# Editing a nanobody against a DjlA domain protein

The target is the co-chaperone DjlA N-terminal domain-containing protein from Leeia, possibly a single domain of it.

Target sequence: MKHYALNSPEAMARILAMMIITDADVHPHEIELLDELNIYDVIGISRESFTQVFHDYLGDLSDEMDAEGHVQLVSSARLDEMLDCVTDPKKRLLTAAILLDISKSDHDLSEVEIAVFQHILAHWHITLDDIQSAMSEL

Starting nanobody, numbered sequentially rather than by an antibody scheme: QVQLVESGGALVQPGGSLRLSCAASGFRSLRRVLRWYRQAPGKEREWVAGMTMFLGETSYEDSVKGRFTISRDDARNTVYLQMNSLKPEDTAVYYCNVKIGRDYWGQGTQVTVSS

Structure prediction before any mutation:
């Protein structure tokens, strides 16, 4: 798996990319949603660099293919390794809030996406109340 | 509704200091960046400084680095621009800005640096 610096924009972006791919049905609206949610500015990554992170993640999945061309889109070991690259509590909370906003915009959220999101919250020790408090209006 | 209200603009001598305020309300701040821009007479509006509202990460245009500091109060209602070592070329109307689909601007506050 490609190495990113701890708490880097790329480490956060890779988690977002994994969730987008987990749907297995990447629509242009999901990419447009990132602009609408102001993701690039708030995590400090350019659209070009995010696209590179996305491609690098697809390459990492390809490297995990078995002899029959099968790969797990989500593995607990890969997910935990990625989550451990974001150690700052505020960055964890921001990432979780962005994932929730993405899920709210997609009415066809799969059982896999829900399970992955719950796993992320459990791994980082974040509750939905924590996210809702962070999303409070000024 | 989104409200941004700048204040603190004044006439100061070169080398002086000012603190500008932006009172901000009517939006969720988690995914927002609050920015200061300025516009000198006859020039285009230019970016000065920015702060990610949740993480508090700051960035500055090169000509103001080390002289200007963006910050916010604990209540998270007001963002400040502390301007030190002011120069005549800092003379401008200063605006705070947030983008929520589209750009929102305050009314601006005039800073004049002159002897």

Every structure and outcome here is a computed view of the interface, and none comes from a laboratory measurement.

## CDR1 and CDR2 against the target's helices

Q: In the starting design, binder R31 in CDR1 forms a salt bridge with target D101 and hydrogen bonds with target L37 and N38. What does R31K do?

A: Predicted affinity is far lower, and the nanobody cannot be placed reliably. Lysine keeps the charge, so arginine's reach or hydrogen bonding probably matters. The starting design remains the current lead.

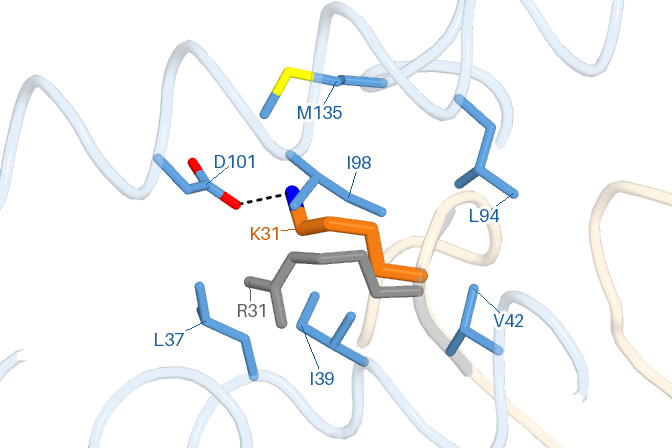
Binder edit R31K, with the old side chain gray, the new one orange, and target residues including L37, I98 and D101 blue. These views use one predicted model apiece and draw its polar contacts as dashes; a bond that most other predictions lack is treated as absent in the text.

Q: Binder L30 rests against target L94, A97, A134 and M135. How does L30S fare?

A: It comes out far behind in the prediction, with no dependable binding mode. Small, polar serine probably leaves this hydrophobic patch uncovered.

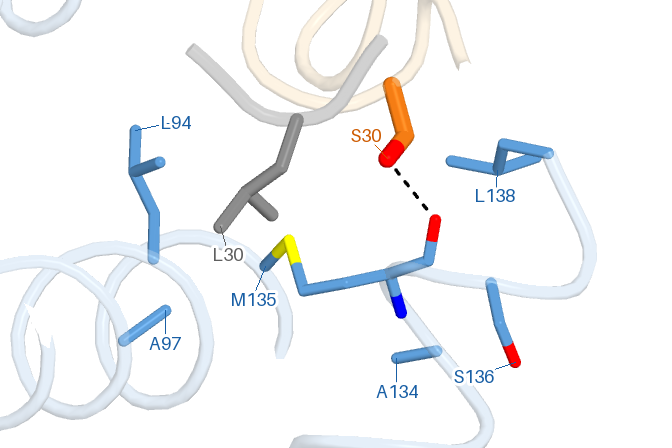
Binder edit L30S beside target L94, A97, A134 and M135.

Q: Binder F27 lies against target L138, binder R32 grazes target N38 and V42, and binder F54 in CDR2 covers target K90, L93, L94 and A134. What follows from F27Y/R32I/F54V?

A: The set is expected to hurt greatly, and the complex becomes uncertain. Losing the broad ring at 54 may contribute, but the three effects cannot be separated.

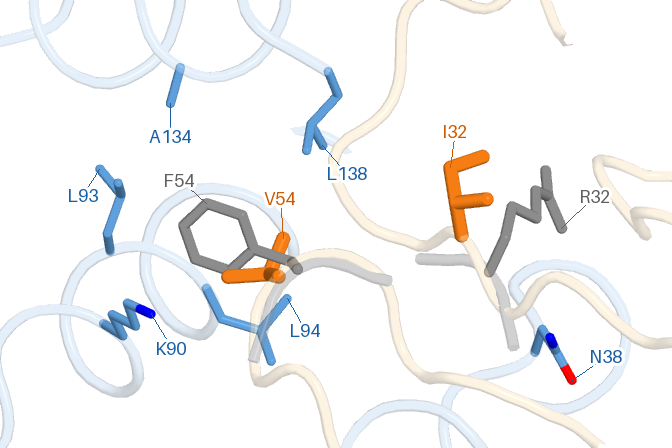
Binder edits F54V and R32I with target N38, K90, L94 and L138.

Q: Binder F54 also hydrogen bonds to target K90 through its backbone. What about F54P alone?

A: Predicted affinity drops steeply, and no clear arrangement emerges. Proline removes the aromatic surface and constrains the backbone, either of which could unseat CDR2.

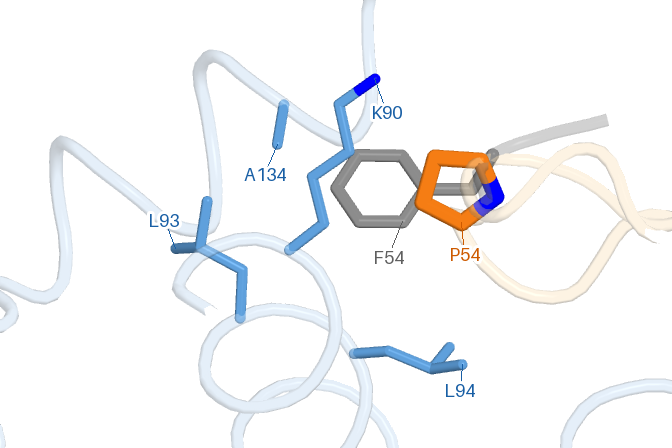
Binder edit F54P beside target K90, L93, L94 and A134.

Q: Binder F27 meets target L138, binder R31 pairs with target D101, and binder V33 touches target D41. How does F27I/R31L/V33D compare?

A: It falls far behind in the prediction, without a trustworthy placement. Losing a salt bridge and putting an acid beside target D41 are both plausible costs.

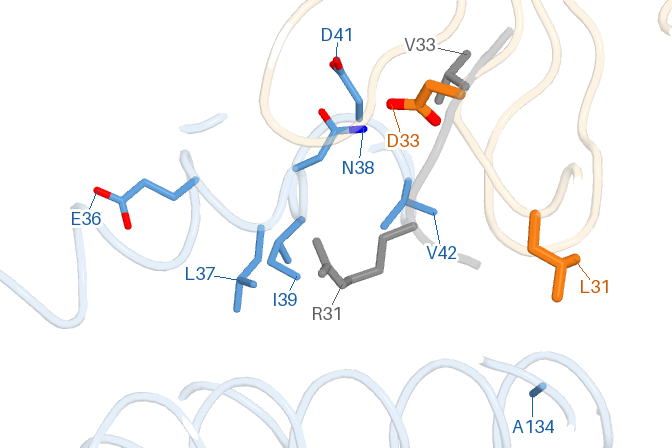
Binder edits R31L and V33D, overlaid on the earlier pose, near target L37, N38, D41 and V42.

Q: Binder G26 only brushes E137 and L138 at the end of the target chain. What does G26K bring?

A: It is expected to hurt badly, leaving the binding geometry unresolved. The loop may depend on glycine's small size or backbone freedom.

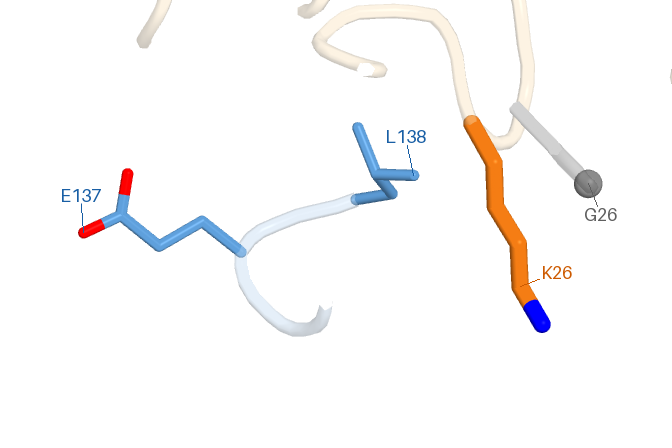
Binder edit G26K near target E137 and L138.

Q: Binder R28 lies along target M135 and E137 and hydrogen bonds to the M135 backbone. What happens with R28W?

A: Predicted affinity is much lower, and the new contacts cannot be read reliably. A rigid indole may be unable to reach the target backbone as flexible arginine does.

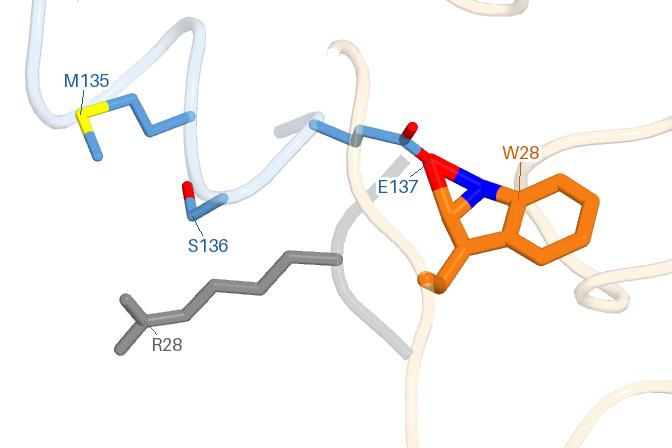
Binder edit R28W beside target M135, S136 and E137.

Q: Binder R31 combines packing against target L37 with its bridge to target D101. How does R31F do?

A: It lands far behind in the prediction, with no settled pose. Phenylalanine offers packing surface, but its side chain has no hydrogen bond donor, which this site seems to need.

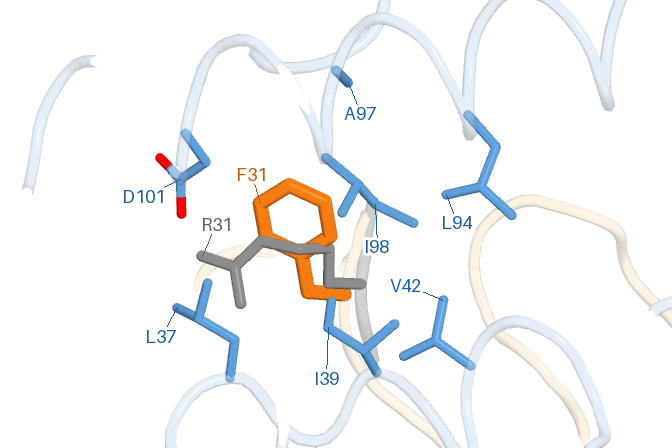
Binder edit R31F among target L37, A97, I98 and D101.

Q: Binder L55 contacts target K90, K91 and L94, binder F54 covers the adjoining patch, and binder F27 meets target L138. What comes of F27V/F54G/L55M?

A: Predicted affinity is far lower, and the nanobody's position is uncertain. Glycine at 54 would remove much of the hydrophobic contact, though this step does not isolate it.

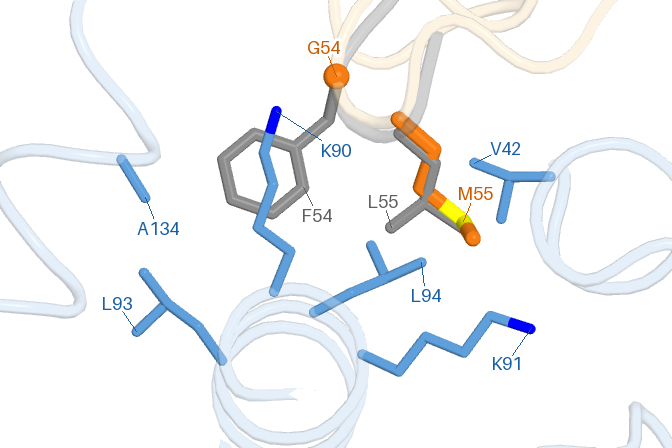
Binder edits L55M and F54G, overlaid on the earlier pose, near target K90, K91, L93 and L94.

Q: Binder V33 sits against target D41. What is the effect of V33S?

A: It is expected to hurt severely, and no reliable complex appears. Valine's branched, nonpolar shape may support the loop as well as touch the target. The starting design is still the current lead.

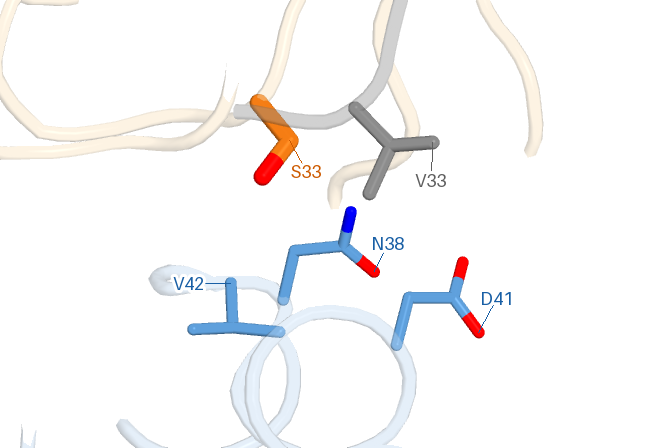
Binder edit V33S near target N38, D41 and V42.

## The patch around target A134 and M135

Q: Binder L30 spans target L94, A97, A134 and M135. Where does L30V leave the design?

A: It comes out behind in the prediction. V30 keeps target A134 and M135 but loses L94 and A97, while binder R31 adds packing against target D101. Valine is probably too short to span the patch.

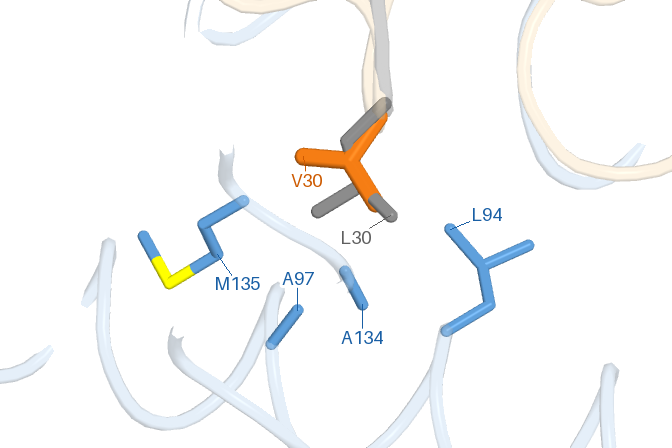
Binder edit L30V beside target L94, A97, A134 and M135.

Q: With binder L30 on that same patch, what does L30I do?

A: Predicted affinity is higher, and this becomes the current lead. I30 touches target L94, A134 and M135, though not A97. Isoleucine keeps leucine's bulk, and its different branching may fit better, but the contacts alone do not explain the gain.

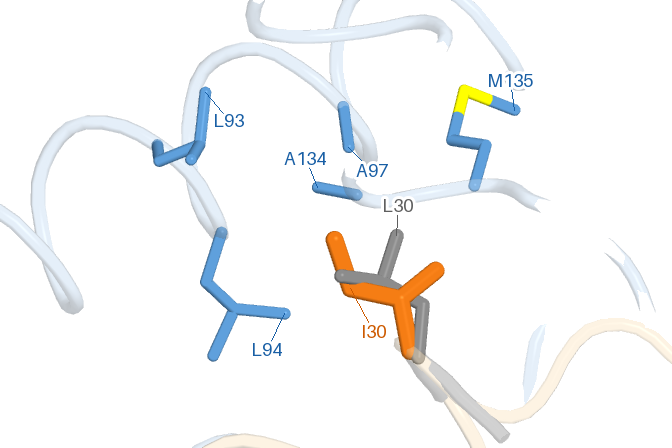
Binder edit L30I among target L93, L94, A97, A134 and M135.

## CDR3 and the neighbouring loops

Q: Binder I100 in CDR3 has no steady contact with the target. What happens with I100A?

A: It comes out far behind the current lead in the prediction. A100 makes no steady contact either, but binder F27 loses its backbone hydrogen bond to target L138, and binder R72 approaches the like-charged target K90. Binder I30 and V33 gain contact with target A97 and V42, respectively. The cost seems indirect, perhaps a shift in the loops.

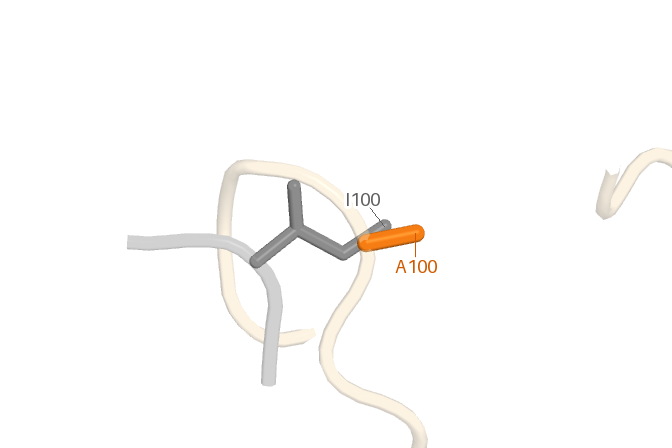
Binder edit I100A, with no target residue near enough to draw.

Q: Binder F27 meets target L138, while binder I30 and L55 both touch target L94 and other residues nearby. How does F27P/I30R/L55D fare?

A: Predicted affinity falls sharply, and no convincing pose remains. Charges at two packing positions could be costly, as could proline in CDR1.

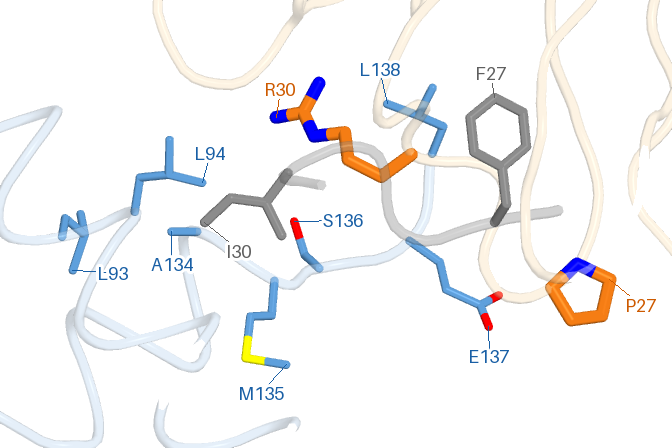
Binder edits I30R and F27P, overlaid on the earlier pose, near target L94, A134, M135 and L138.

Q: In the current lead, binder G26 shares a backbone hydrogen bond with target L138. What does G26R do?

A: It is expected to hurt greatly, with the placement left in doubt. As with lysine, a long, positive side chain may disturb a turn that suits glycine.

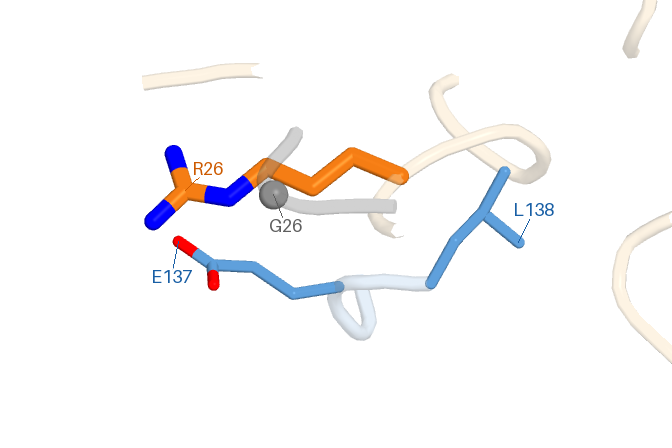
Binder edit G26R, overlaid on the earlier pose, near target E137 and L138.

Q: Binder R31 bridges to target D101 and contacts target L37, N38 and I98, while binder I100 and D103 make no steady target contact. What about R31Y/I100A/D103S?

A: The trio comes out ahead in the prediction, and all three edits join I30 in the current lead. Y31 nestles among target L37, I39, V42, L94, I98 and D101, hydrogen bonding to D101 and the A97 backbone. Binder V33 gains contact with target V42, and binder K99 with target N38. Meanwhile, binder F27 releases target L138, binder R28 stops packing against target M135, and binder R72 nears target K90.

Tyrosine plausibly combines a ring for the hydrophobic pocket with the donor that phenylalanine lacks. No step tests it alone, however, and I100A by itself is expected to hurt, so the credit belongs to the combination.

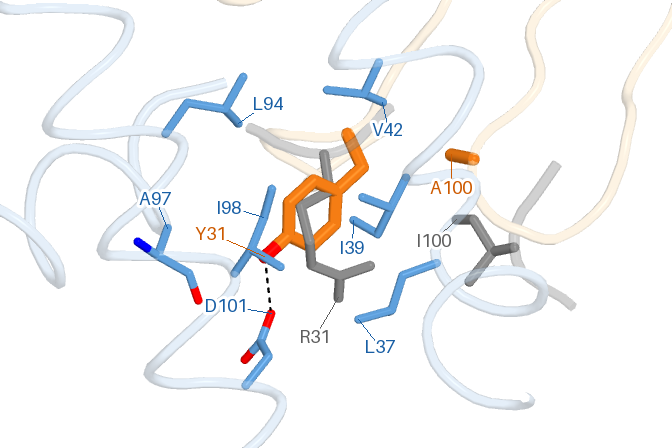
Binder edits R31Y and I100A, with target L37, I39, A97, I98 and D101.

Q: Binder L55 lies against target K90, K91 and L94. How does L55F compare?

A: Predicted affinity is far lower, so leucine stays. F55 touches the same residues, but binder I30 loses target A134, and binder V33 and T52 lose target V42. Although binder Y31 and K99 gain backbone hydrogen bonds to target N38, the larger ring may lever neighbouring contacts apart.

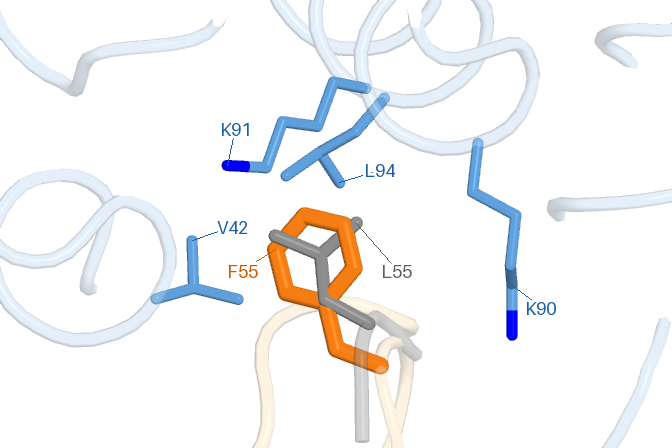
Binder edit L55F beside target V42, K90, K91 and L94.

Q: Binder G101 in CDR3 lightly touches target E36 and N38. What does G101A change?

A: It is expected to help and is carried forward. A101 merely grazes target E36, but binder Y31 and K99 gain backbone hydrogen bonds to target N38, while Y31 loses target V42. Alanine may steady the loop. The same bonds appear with L55F, so they cannot by themselves ensure a predicted gain.

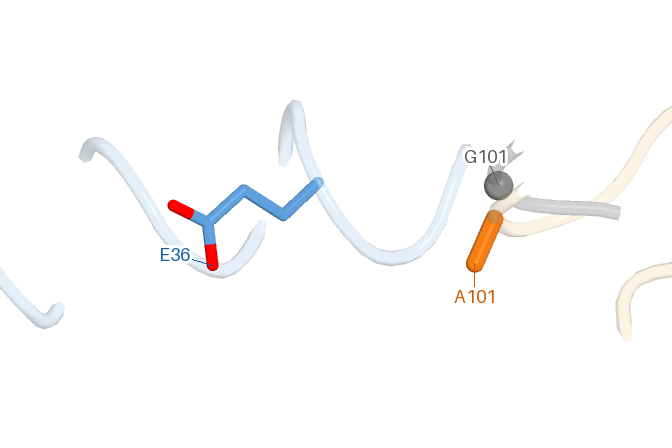
Binder edit G101A near target E36.

## The whole interface

The best design overall carries L30I/R31Y/I100A/G101A/D103S. It comes out far ahead of the start in the prediction, with a confidently modelled interface.

Final sequence: QVQLVESGGALVQPGGSLRLSCAASGFRSIYRVLRWYRQAPGKEREWVAGMTMFLGETSYEDSVKGRFTISRDDARNTVYLQMNSLKPEDTAVYYCNVKAARSYWGQGTQVTVSS

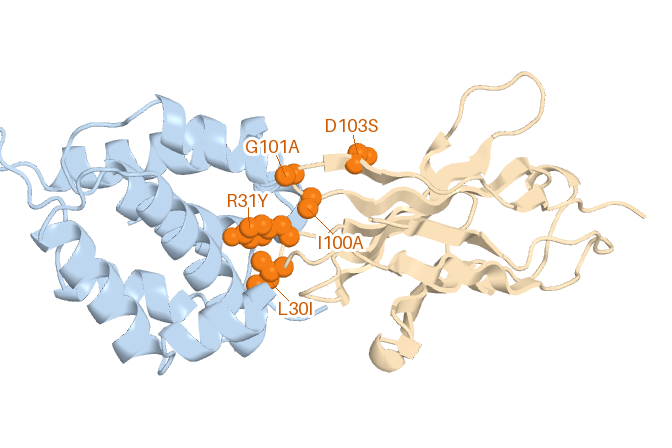
The final complex, with the target pale blue, the binder pale orange, and side chains that differ from the start as orange spheres.

The predictions favor a binder that surrounds target L94 with well-fitted hydrophobic side chains from CDR1 and CDR2. Binder position 30 does best with isoleucine, followed by leucine. Position 31 favors a large side chain that both packs and hydrogen bonds to target D101: arginine serves, and tyrosine does better in company with the CDR3 edits. Phenylalanine at 54 and leucine at 55 cover the target helix from K90 to L94.

Around this core, binder V33 lies against target D41 and V42, and binder R28 hydrogen bonds to the target S136 backbone. Binder R35 and E57 form salt bridges with target D41 and K91, and binder K99 meets target N38, though no step edits these three. In the binder's loops, the predictions favor glycine at 26 and alanine at 101.

They disfavor small residues at binder position 30, lysine or phenylalanine at 31, serine at 33, tryptophan at 28, proline at 54, phenylalanine at 55, and long basic side chains at 26. They also favor judging an edit in its context, since I100A is costly alone yet present in the best design.